# Interface mutations in a minibinder against a Pseudomonadota N-acetyltransferase domain

The starting design was a helical minibinder of 87 residues, modelled against an N-acetyltransferase domain-containing protein from Pseudomonadota. All structures and binding effects described here were computed, and none was measured experimentally.

Target sequence: METRIRLATQDDIEAIFAIRTAVAQNHLSREQLSALGITADAIAERMGESPCVWLAQVDGVPVAFAMVDLDTGEVFALFVLPAHENLGLGRQLLAVAETALFERHDTLFLITGGRAHIRANGFYQRQGWSKVNTVDGDDVRYEKRKVH

Starting binder sequence: MTKEEIVREALEILEKNKNDPEKLREYAKEYILGEGEENSRLRRAVGFLITFADINEVIELLKDIKDSEEKINKFLELYDKLRKRMI

The two are predicted to dock like this:
């Protein structure tokens, strides 16, 4: 079994949507994404402006991705297909995303939405992220500072 | 600001600036990074869509929800699903 983390290109957009729409927890269909304006063309445009998505592959098959906003320092999304959990892919994707964001920011942040993020709290804390406050809607803000 | 006021403000900004990507990115940053503001989750959702979504689709979405807190809350439920974290 061979695993690989790499920067996504525009040729990977269909795989990114396939991963996003295949997860059962917090599921969104391609149609629901389109209704929010999240289309292949919109993502392609954003990727053309800056590096923002990394993929994890297992035996050449994309099974996970992370998405960031380089302008703000946010880790926006981190998805791993359930069949490939516990392979350390989430940790590896987060580490690559952090490296890219720390080139531009001293403090990174992420927001965990809704009330069902108890498992994610332990994961981010083990990766050195600290809870800094609760925001409206019971969202939780995590931050990570660059080590000098 | 109320939820409806936030959506109406965002709609006005997008319609005025839809052909100016740099201005839209500046506004998106203000929405995402604003601190201590009421309804900060809605502001962040708007800022995310300005950053990553098709602006014309976002304009149509905001027009549909701008006058209904119920529709805005349903939009926020969909947005929360976008923000899935590692399990």
């Amino acid at each position: 079994m061979e695993t690989r983390i790499r920067l996504a290109t525009q040729d990977d957009i269909e795989a990114i949507f396939a991963i996003r729409t295949a997860v059962a927890q917090n599921h969104l269909s391609r149609e629901q994404l389109s209704a929010l304006g999240i289309t292949a063309d919109a993502i392609a445009e954003r990727m053309g402006e800056s590096p923002c998505v990394w993929l994890a592959q297992v035996d050449g098959v994309p099974v996970a991705f992370a998405m960031v906003d380089l302008d703000t320092g946010e880790v926006f999304a981190l998805f791993v297909l359930p069949a490939h959990e516990n392979l350390g892919l989430g940790r590896q994707l987060l580490a690559v995303a952090e490296t890219a964001l720390f080139e531009r920011h001293d403090t990174l942040f992420l927001i965990t939405g809704g009330r069902a993020h108890i498992r994610a709290n332990g994961f981010y804390q083990r990766q050195g992220w600290s809870k800094v406050n609760t925001v409206d809607g019971d969202d939780v803000r995590y931050e990570k500072r660059k080590v000098h | 600001m109320t939820k409806e006021e936030i959506v109406r403000e965002a709609l006005e900004i997008l319609e005025k600036n839809k052909n100016d990507p740099e201005k839209l990115r500046e506004y998106a940053k203000e929405y995402i990074l604003g601190e201590g503001e009421e309804n900060s989750r809605l502001r962040r959702a708007v800022g995310f869509l300005i950053t990553f979504a098709d602006i014309n689709e976002v304009i149509e979405l905001l027009k549909d929800i701008k006058d209904s807190e119920e529709k805005i809350n349903k939009f926020l439920e969909l947005y929360d699903k976008l923000r899935k974290r590692m399990i």

Binder helix 2 lay against target T72 and F109, while helix 3 ran from target D136 past F76 to R46. The following binder loop, containing A53 and D54, met target G37. Helix 5 gathered F75, L78 and L82 around target L36. Each mutant was made from, and compared with, the best design so far, termed the incumbent.

## A53→L

When A53→L was introduced into the starting design, predicted binding weakened. Leucine rested on target G37 as alanine had, but neighbouring binder D54 lost its backbone hydrogen bond to that glycine, and binder R25 lost its salt bridge to target E49. The larger side chain probably displaced a closely fitted loop. The starting design was retained.

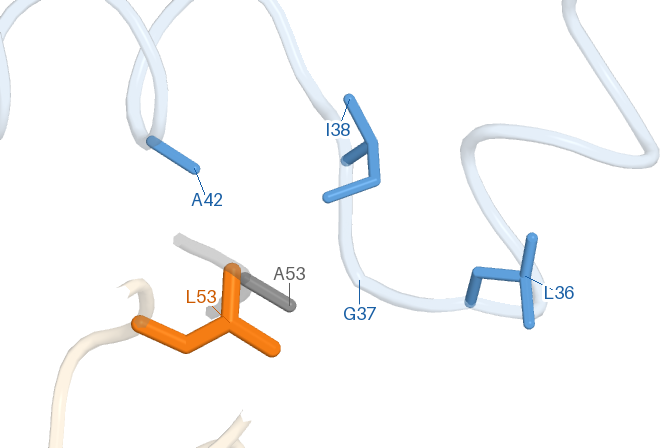
A53→L beside target L36, G37 and I38, with the old side chain in gray, the new one in orange and target residues in blue. Throughout, dashed lines are the polar contacts of just the one model drawn; the text follows the consensus of the predictions, so the two can differ.

## R83→M

Following R83→M, the complex was predicted to be about equally stable. In helix 5, methionine kept the contact with target F76 but gave up arginine's salt bridge to target E74 and hydrogen bond to the target I111 backbone. New contacts elsewhere, including a salt bridge from binder R25 to target D71, may have compensated. The mutation was not kept.

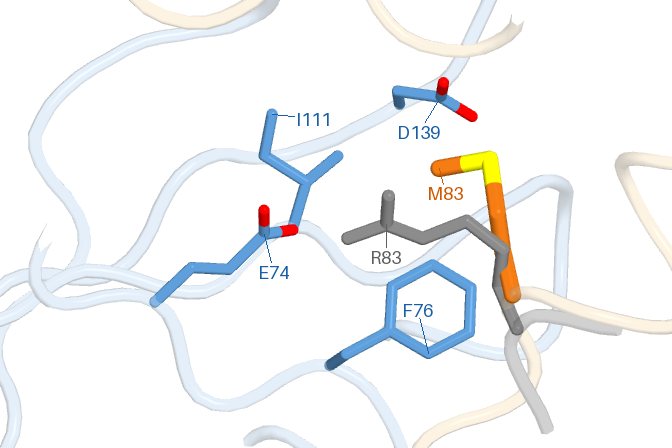
R83→M with target E74, F76, I111 and D139.

## F48→H

F48→H produced much tighter predicted binding. Phenylalanine in helix 3 had lain against target I38 and F76. Histidine left I38, stayed against F76 and formed a hydrogen bond with target E74. This suggests that the site suited a ring able to meet an aromatic neighbour while also satisfying a carboxylate, which phenylalanine cannot do. The mutant became the incumbent.

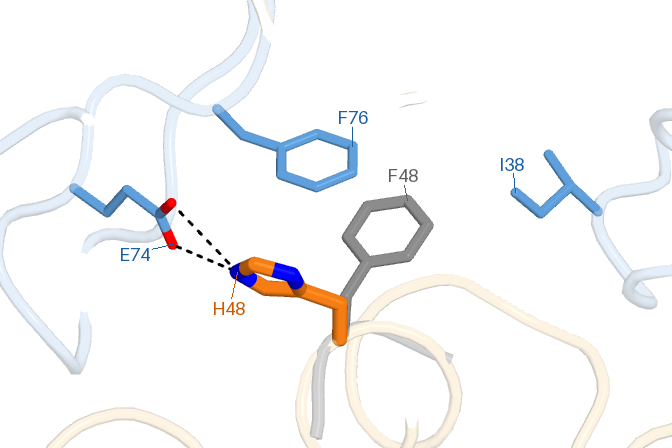
F48→H with target I38, E74 and F76.

## L82→M and K84→Y

L82→M with K84→Y seemed not to matter for predicted binding. In helix 5, methionine retained leucine's contacts with target L28, L36 and I38 and added F76. Lysine had only grazed the target, whereas tyrosine lay along target V75 to F79 and hydrogen-bonded to target Y124. The contacts did not explain why this larger footprint brought no gain, and the incumbent stood.

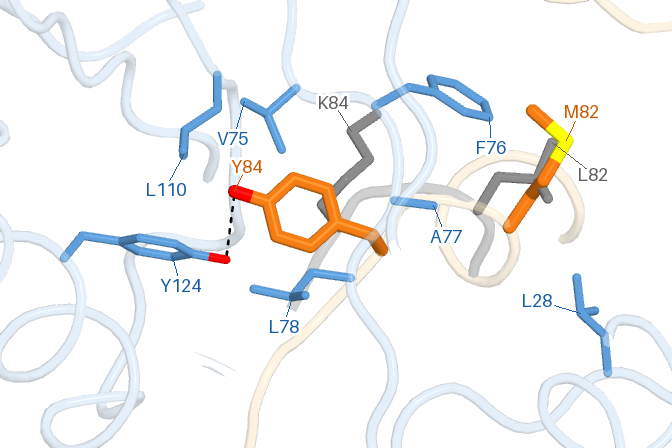
L82→M and K84→Y among target L28, F76, L78 and Y124.

## L78→F and K81→Y

When L78→F and K81→Y were introduced into helix 5, modelled binding weakened. Leucine had reached target L28, Q32 and L36, but phenylalanine met only L36. Tyrosine preserved lysine's contacts with target R20 and L28. A poorer fit of the rigid ring at binder position 78 was plausible, although neither mutation was tested alone. Both were discarded.

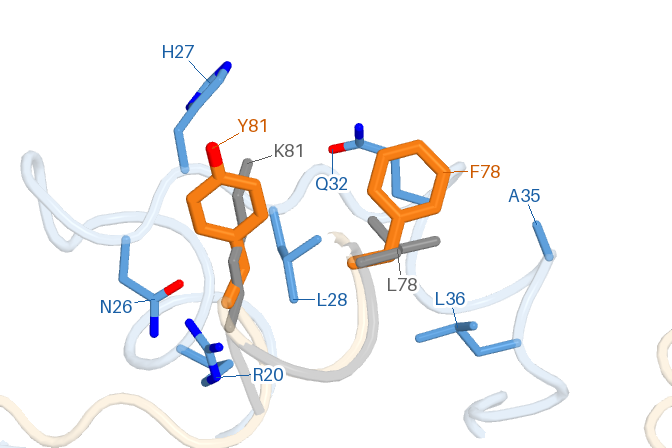
L78→F and K81→Y near target R20, L28, Q32 and L36.

## R44→N and L82→W

Following R44→N and L82→W, the computed stability of the complex was essentially unchanged. In helix 3, the short, neutral asparagine lost arginine's contact with target I111 and salt bridge to target D139. Tryptophan kept leucine's partners and extended to target L33 and F76. The loss and gain may have cancelled, and neither mutation was carried forward.

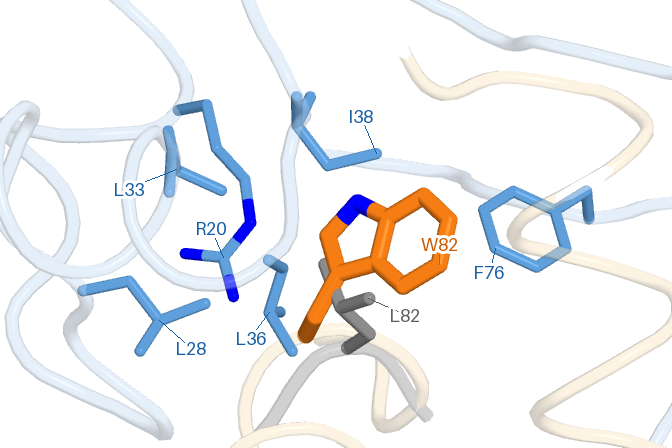
L82→W among target L28, L33, L36, I38 and F76.

## K29→S

K29→S left predicted binding about the same. Lysine in helix 2 had rested against target D71 and T72, which the shorter serine scarcely reached. That contact apparently contributed little, and the incumbent was retained.

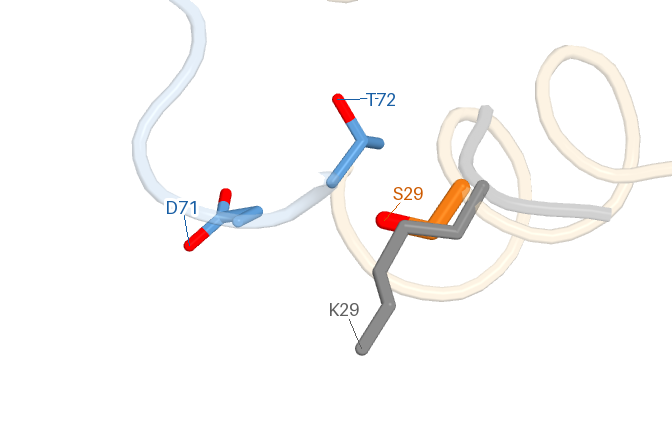
K29→S beside target D71 and T72.

## A53→Y

A53→Y appeared to hurt predicted binding severely. Tyrosine added target I38 to the existing G37 contact, but the backbone hydrogen bond from binder D54 to target G37 disappeared again. Both larger residues thus broke the same bond, suggesting that the loop needed a small side chain to approach the target. Alanine was kept.

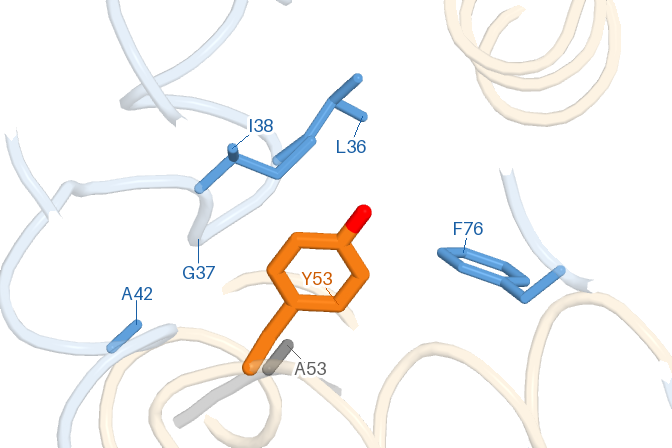
A53→Y with target G37, I38, A42 and F76.

## M86→F

When M86→F was introduced near the binder's C terminus, predicted binding was essentially unchanged. Methionine had only brushed target L78 and V80, while phenylalanine settled against V80. Extra hydrophobic contact from this terminal loop seemed to be worth little, and the mutation was not adopted.

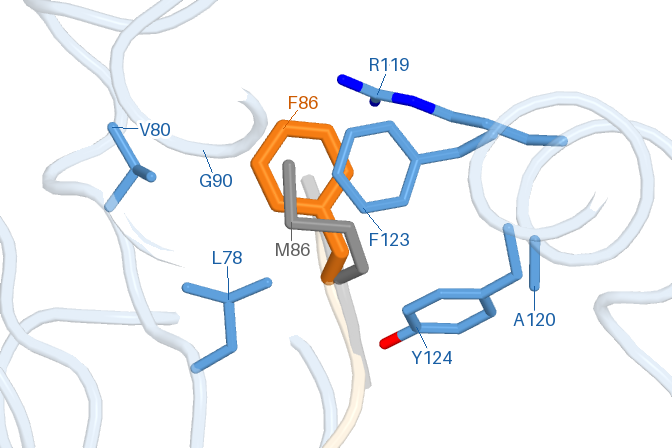
M86→F near target L78, V80, F123 and Y124.

## H48→F and M86→F

Following H48→F and M86→F, the modelled complex was far less stable. Binder position 48 regained target I38 but lost its hydrogen bond to target E74, and binder F86 made only glancing contacts. Because M86→F alone had been neutral, removal of the histidine was the likely cause. The incumbent kept H48.

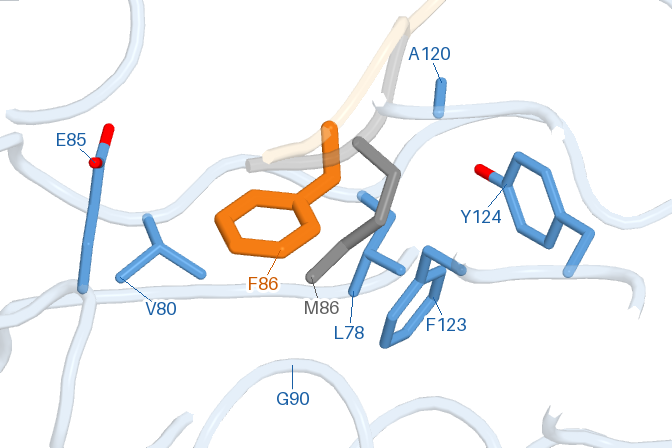
M86→F in the double mutant, near target L78, V80 and F123.

## K29→L and Y79→K

K29→L with Y79→K produced much weaker predicted binding. Leucine maintained the contacts with target D71 and T72, and position 79 in helix 5 was barely in reach of the target with either side chain. The contacts therefore did not explain the loss. Tyrosine may have supported the binder's own fold, but its role was not isolated. The pair was rejected.

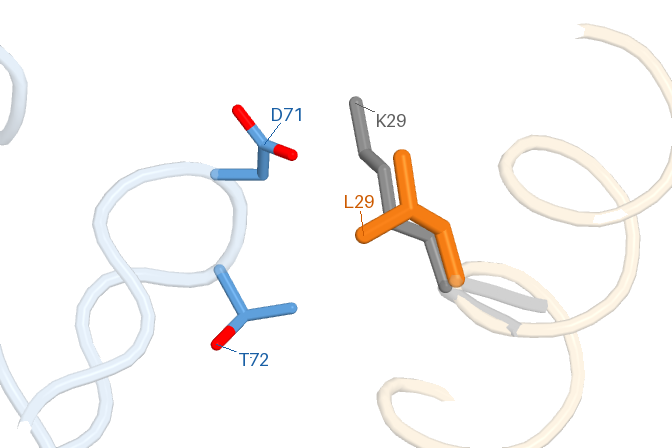
K29→L beside target D71 and T72.

## H48→K

H48→K seemed to hurt binding in the prediction. Lysine still lay against target E74 and F76, and it replaced histidine's hydrogen bond to E74 with a salt bridge. Charge pairing was apparently insufficient, perhaps because a flexible, charged chain is costlier to bury beside an aromatic residue than a compact polar ring. Histidine was retained.

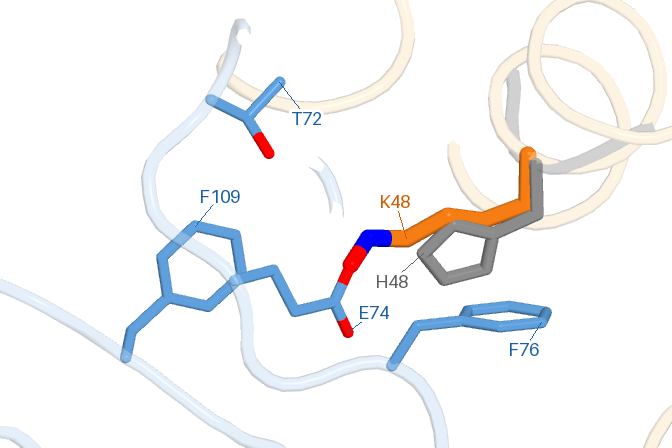
H48→K with target T72, E74, F76 and F109.

## D54→Y

When D54→Y was introduced into the loop after helix 3, computed binding weakened. The backbone hydrogen bond to target G37 persisted, and tyrosine found no new partner, so the contacts offered no explanation. Aspartate often stabilizes turns and helix starts and may have done so here. It remained in the incumbent.

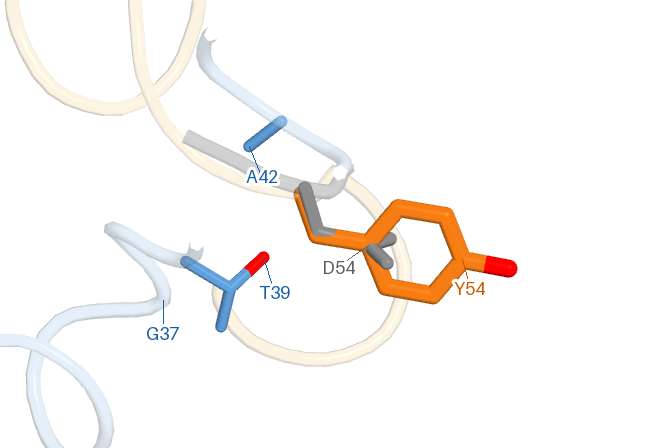
D54→Y near target G37, T39 and A42.

## K29→Y and R85→N

Following K29→Y and R85→N, the complex was predicted to be about as stable as before. Tyrosine took over lysine's contacts with target D71 and T72. In the terminal loop, where arginine had only skimmed the surface, asparagine met target L78 and hydrogen-bonded to target Y124. That bond may simply have replaced one to water. Neither mutation was kept.

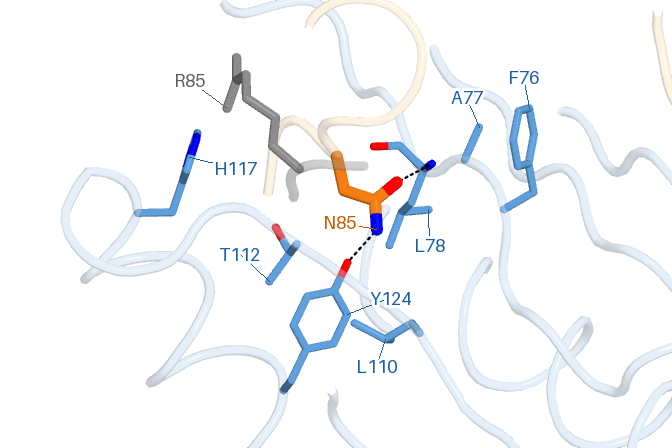
R85→N among target F76, L78, T112 and Y124.

## R41→F

R41→F gave tighter predicted binding. In helix 3, phenylalanine stayed against target D136 but lost the backbone hydrogen bond seen with arginine. Its neighbours rearranged: binder S40 exchanged its backbone hydrogen bond to D136 for a side-chain one, and binder R44 gained a salt bridge to the same aspartate. The benefit may therefore have been indirect. This mutant, carrying H48 and F41, became the incumbent.

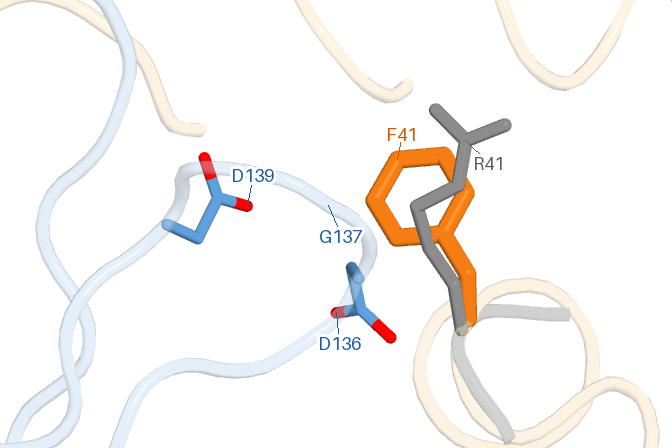
R41→F beside target D136, G137 and D139.

## P21→K

P21→K appeared to make little difference to modelled binding. Proline in helix 2 had made no lasting contact, whereas lysine formed salt bridges with target E45 and E49. Ion pairs at an interface rim often yield little because water competes for both partners, which may have applied here. The incumbent was unchanged.

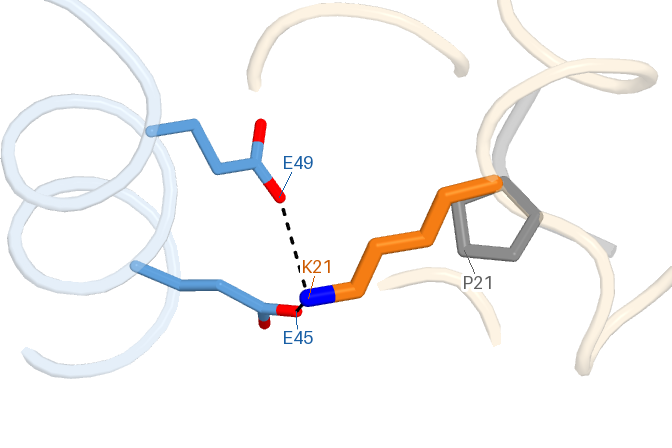
P21→K with target E45 and E49.

## F75→V

When F75→V was introduced into helix 5, predicted binding weakened greatly. Phenylalanine had leaned on target L36, but the mutant could not be placed reliably on the target, leaving its contacts unknown. In this sequence, the smaller side chain may have left a gap in the local packing. The mutant was set aside.

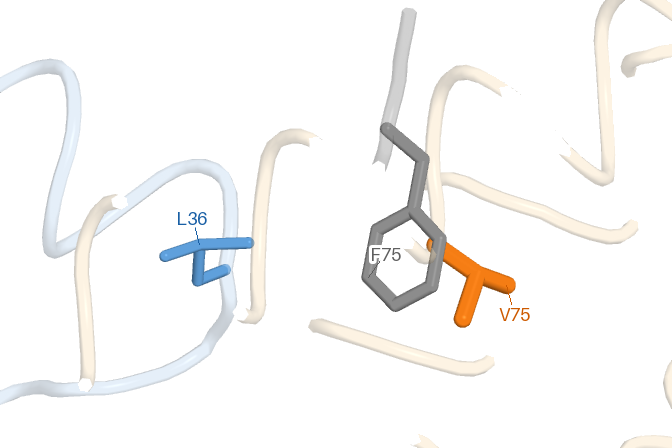
F75→V near target L36, with the mutant superimposed on the incumbent's pose.

## K29→T

Following K29→T, the modelled complex was about equally stable. Threonine kept the contact with target T72 and lost that with target D71. As with serine, the result suggested that lysine's length and charge were dispensable here. The mutation was not carried forward.

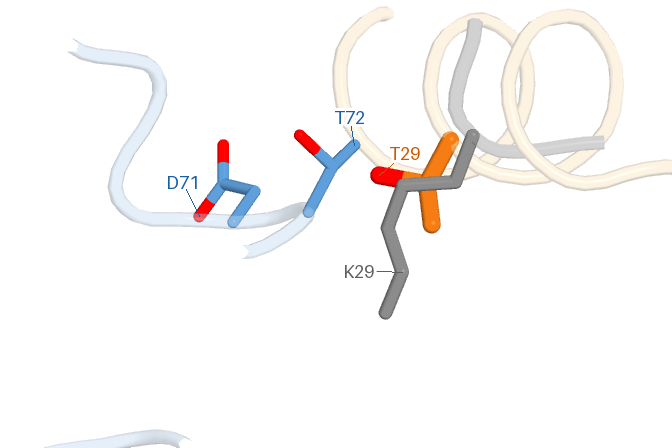
K29→T beside target D71 and T72.

## E57→L and F75→V

E57→L together with F75→V produced tighter predicted binding. Leucine in helix 4 lay against target G37 as glutamate had, while valine scarcely reached target L36. Since F75→V alone had been strongly unfavourable in the same incumbent, E57→L accounted for the reversal, although it was never tested alone. The target contacts did not reveal how; leucine may have restored hydrophobic packing within the binder. Both mutations were kept.

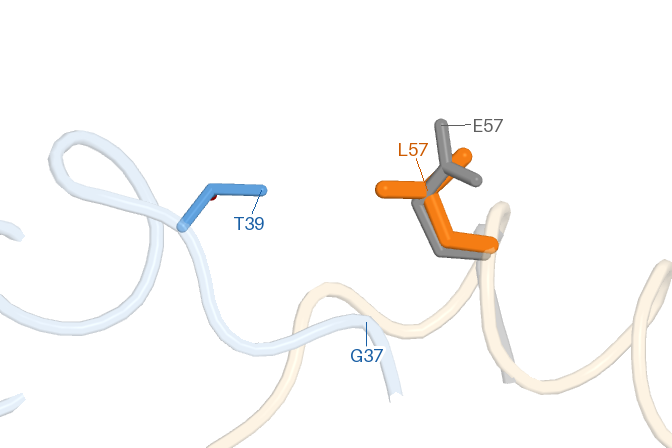
E57→L near target G37 and T39.

## The final design

The best design of the series carried R41→F, F48→H, E57→L and F75→V. It was predicted to bind far better than the starting design, and its interface was modelled with confidence.

Final binder sequence: MTKEEIVREALEILEKNKNDPEKLREYAKEYILGEGEENSFLRRAVGHLITFADINLVIELLKDIKDSEEKINKVLELYDKLRKRMI

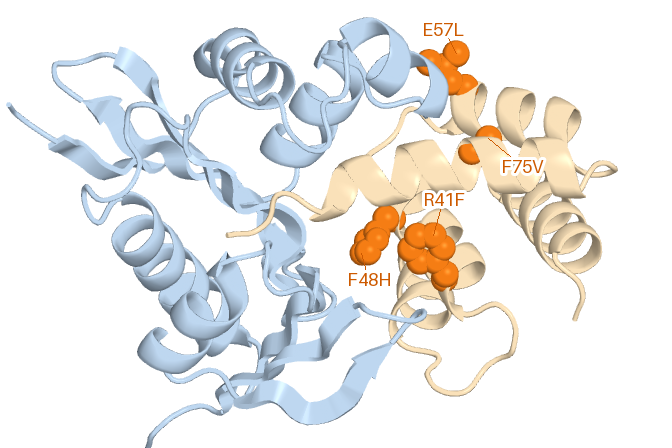
The final complex, with the target in pale blue, the binder in pale orange and side chains that differ from the start as orange spheres.

## What the predictions favoured

The clearest preference was for a compact polar ring at binder position 48, where histidine engaged target E74 and F76 and outperformed both phenylalanine and lysine. At target G37, the predictions favoured a close backbone approach by binder A53 and D54. At target D136, they favoured binder F41, with S40 and R44 supplying the polar bonds. Binder L78 and L82 covered the hydrophobic patch around target L36, and leucine at binder position 57 was favoured in combination with valine at 75.

Binder positions 21, 29, 83 and 86 tolerated single substitutions without gain, and added contacts at the rim or C terminus brought no predicted benefit. The predictions argued against bulk at binder position 53, tyrosine at 54, valine at 75 without leucine at 57, and the pairs L78→F with K81→Y and K29→L with Y79→K.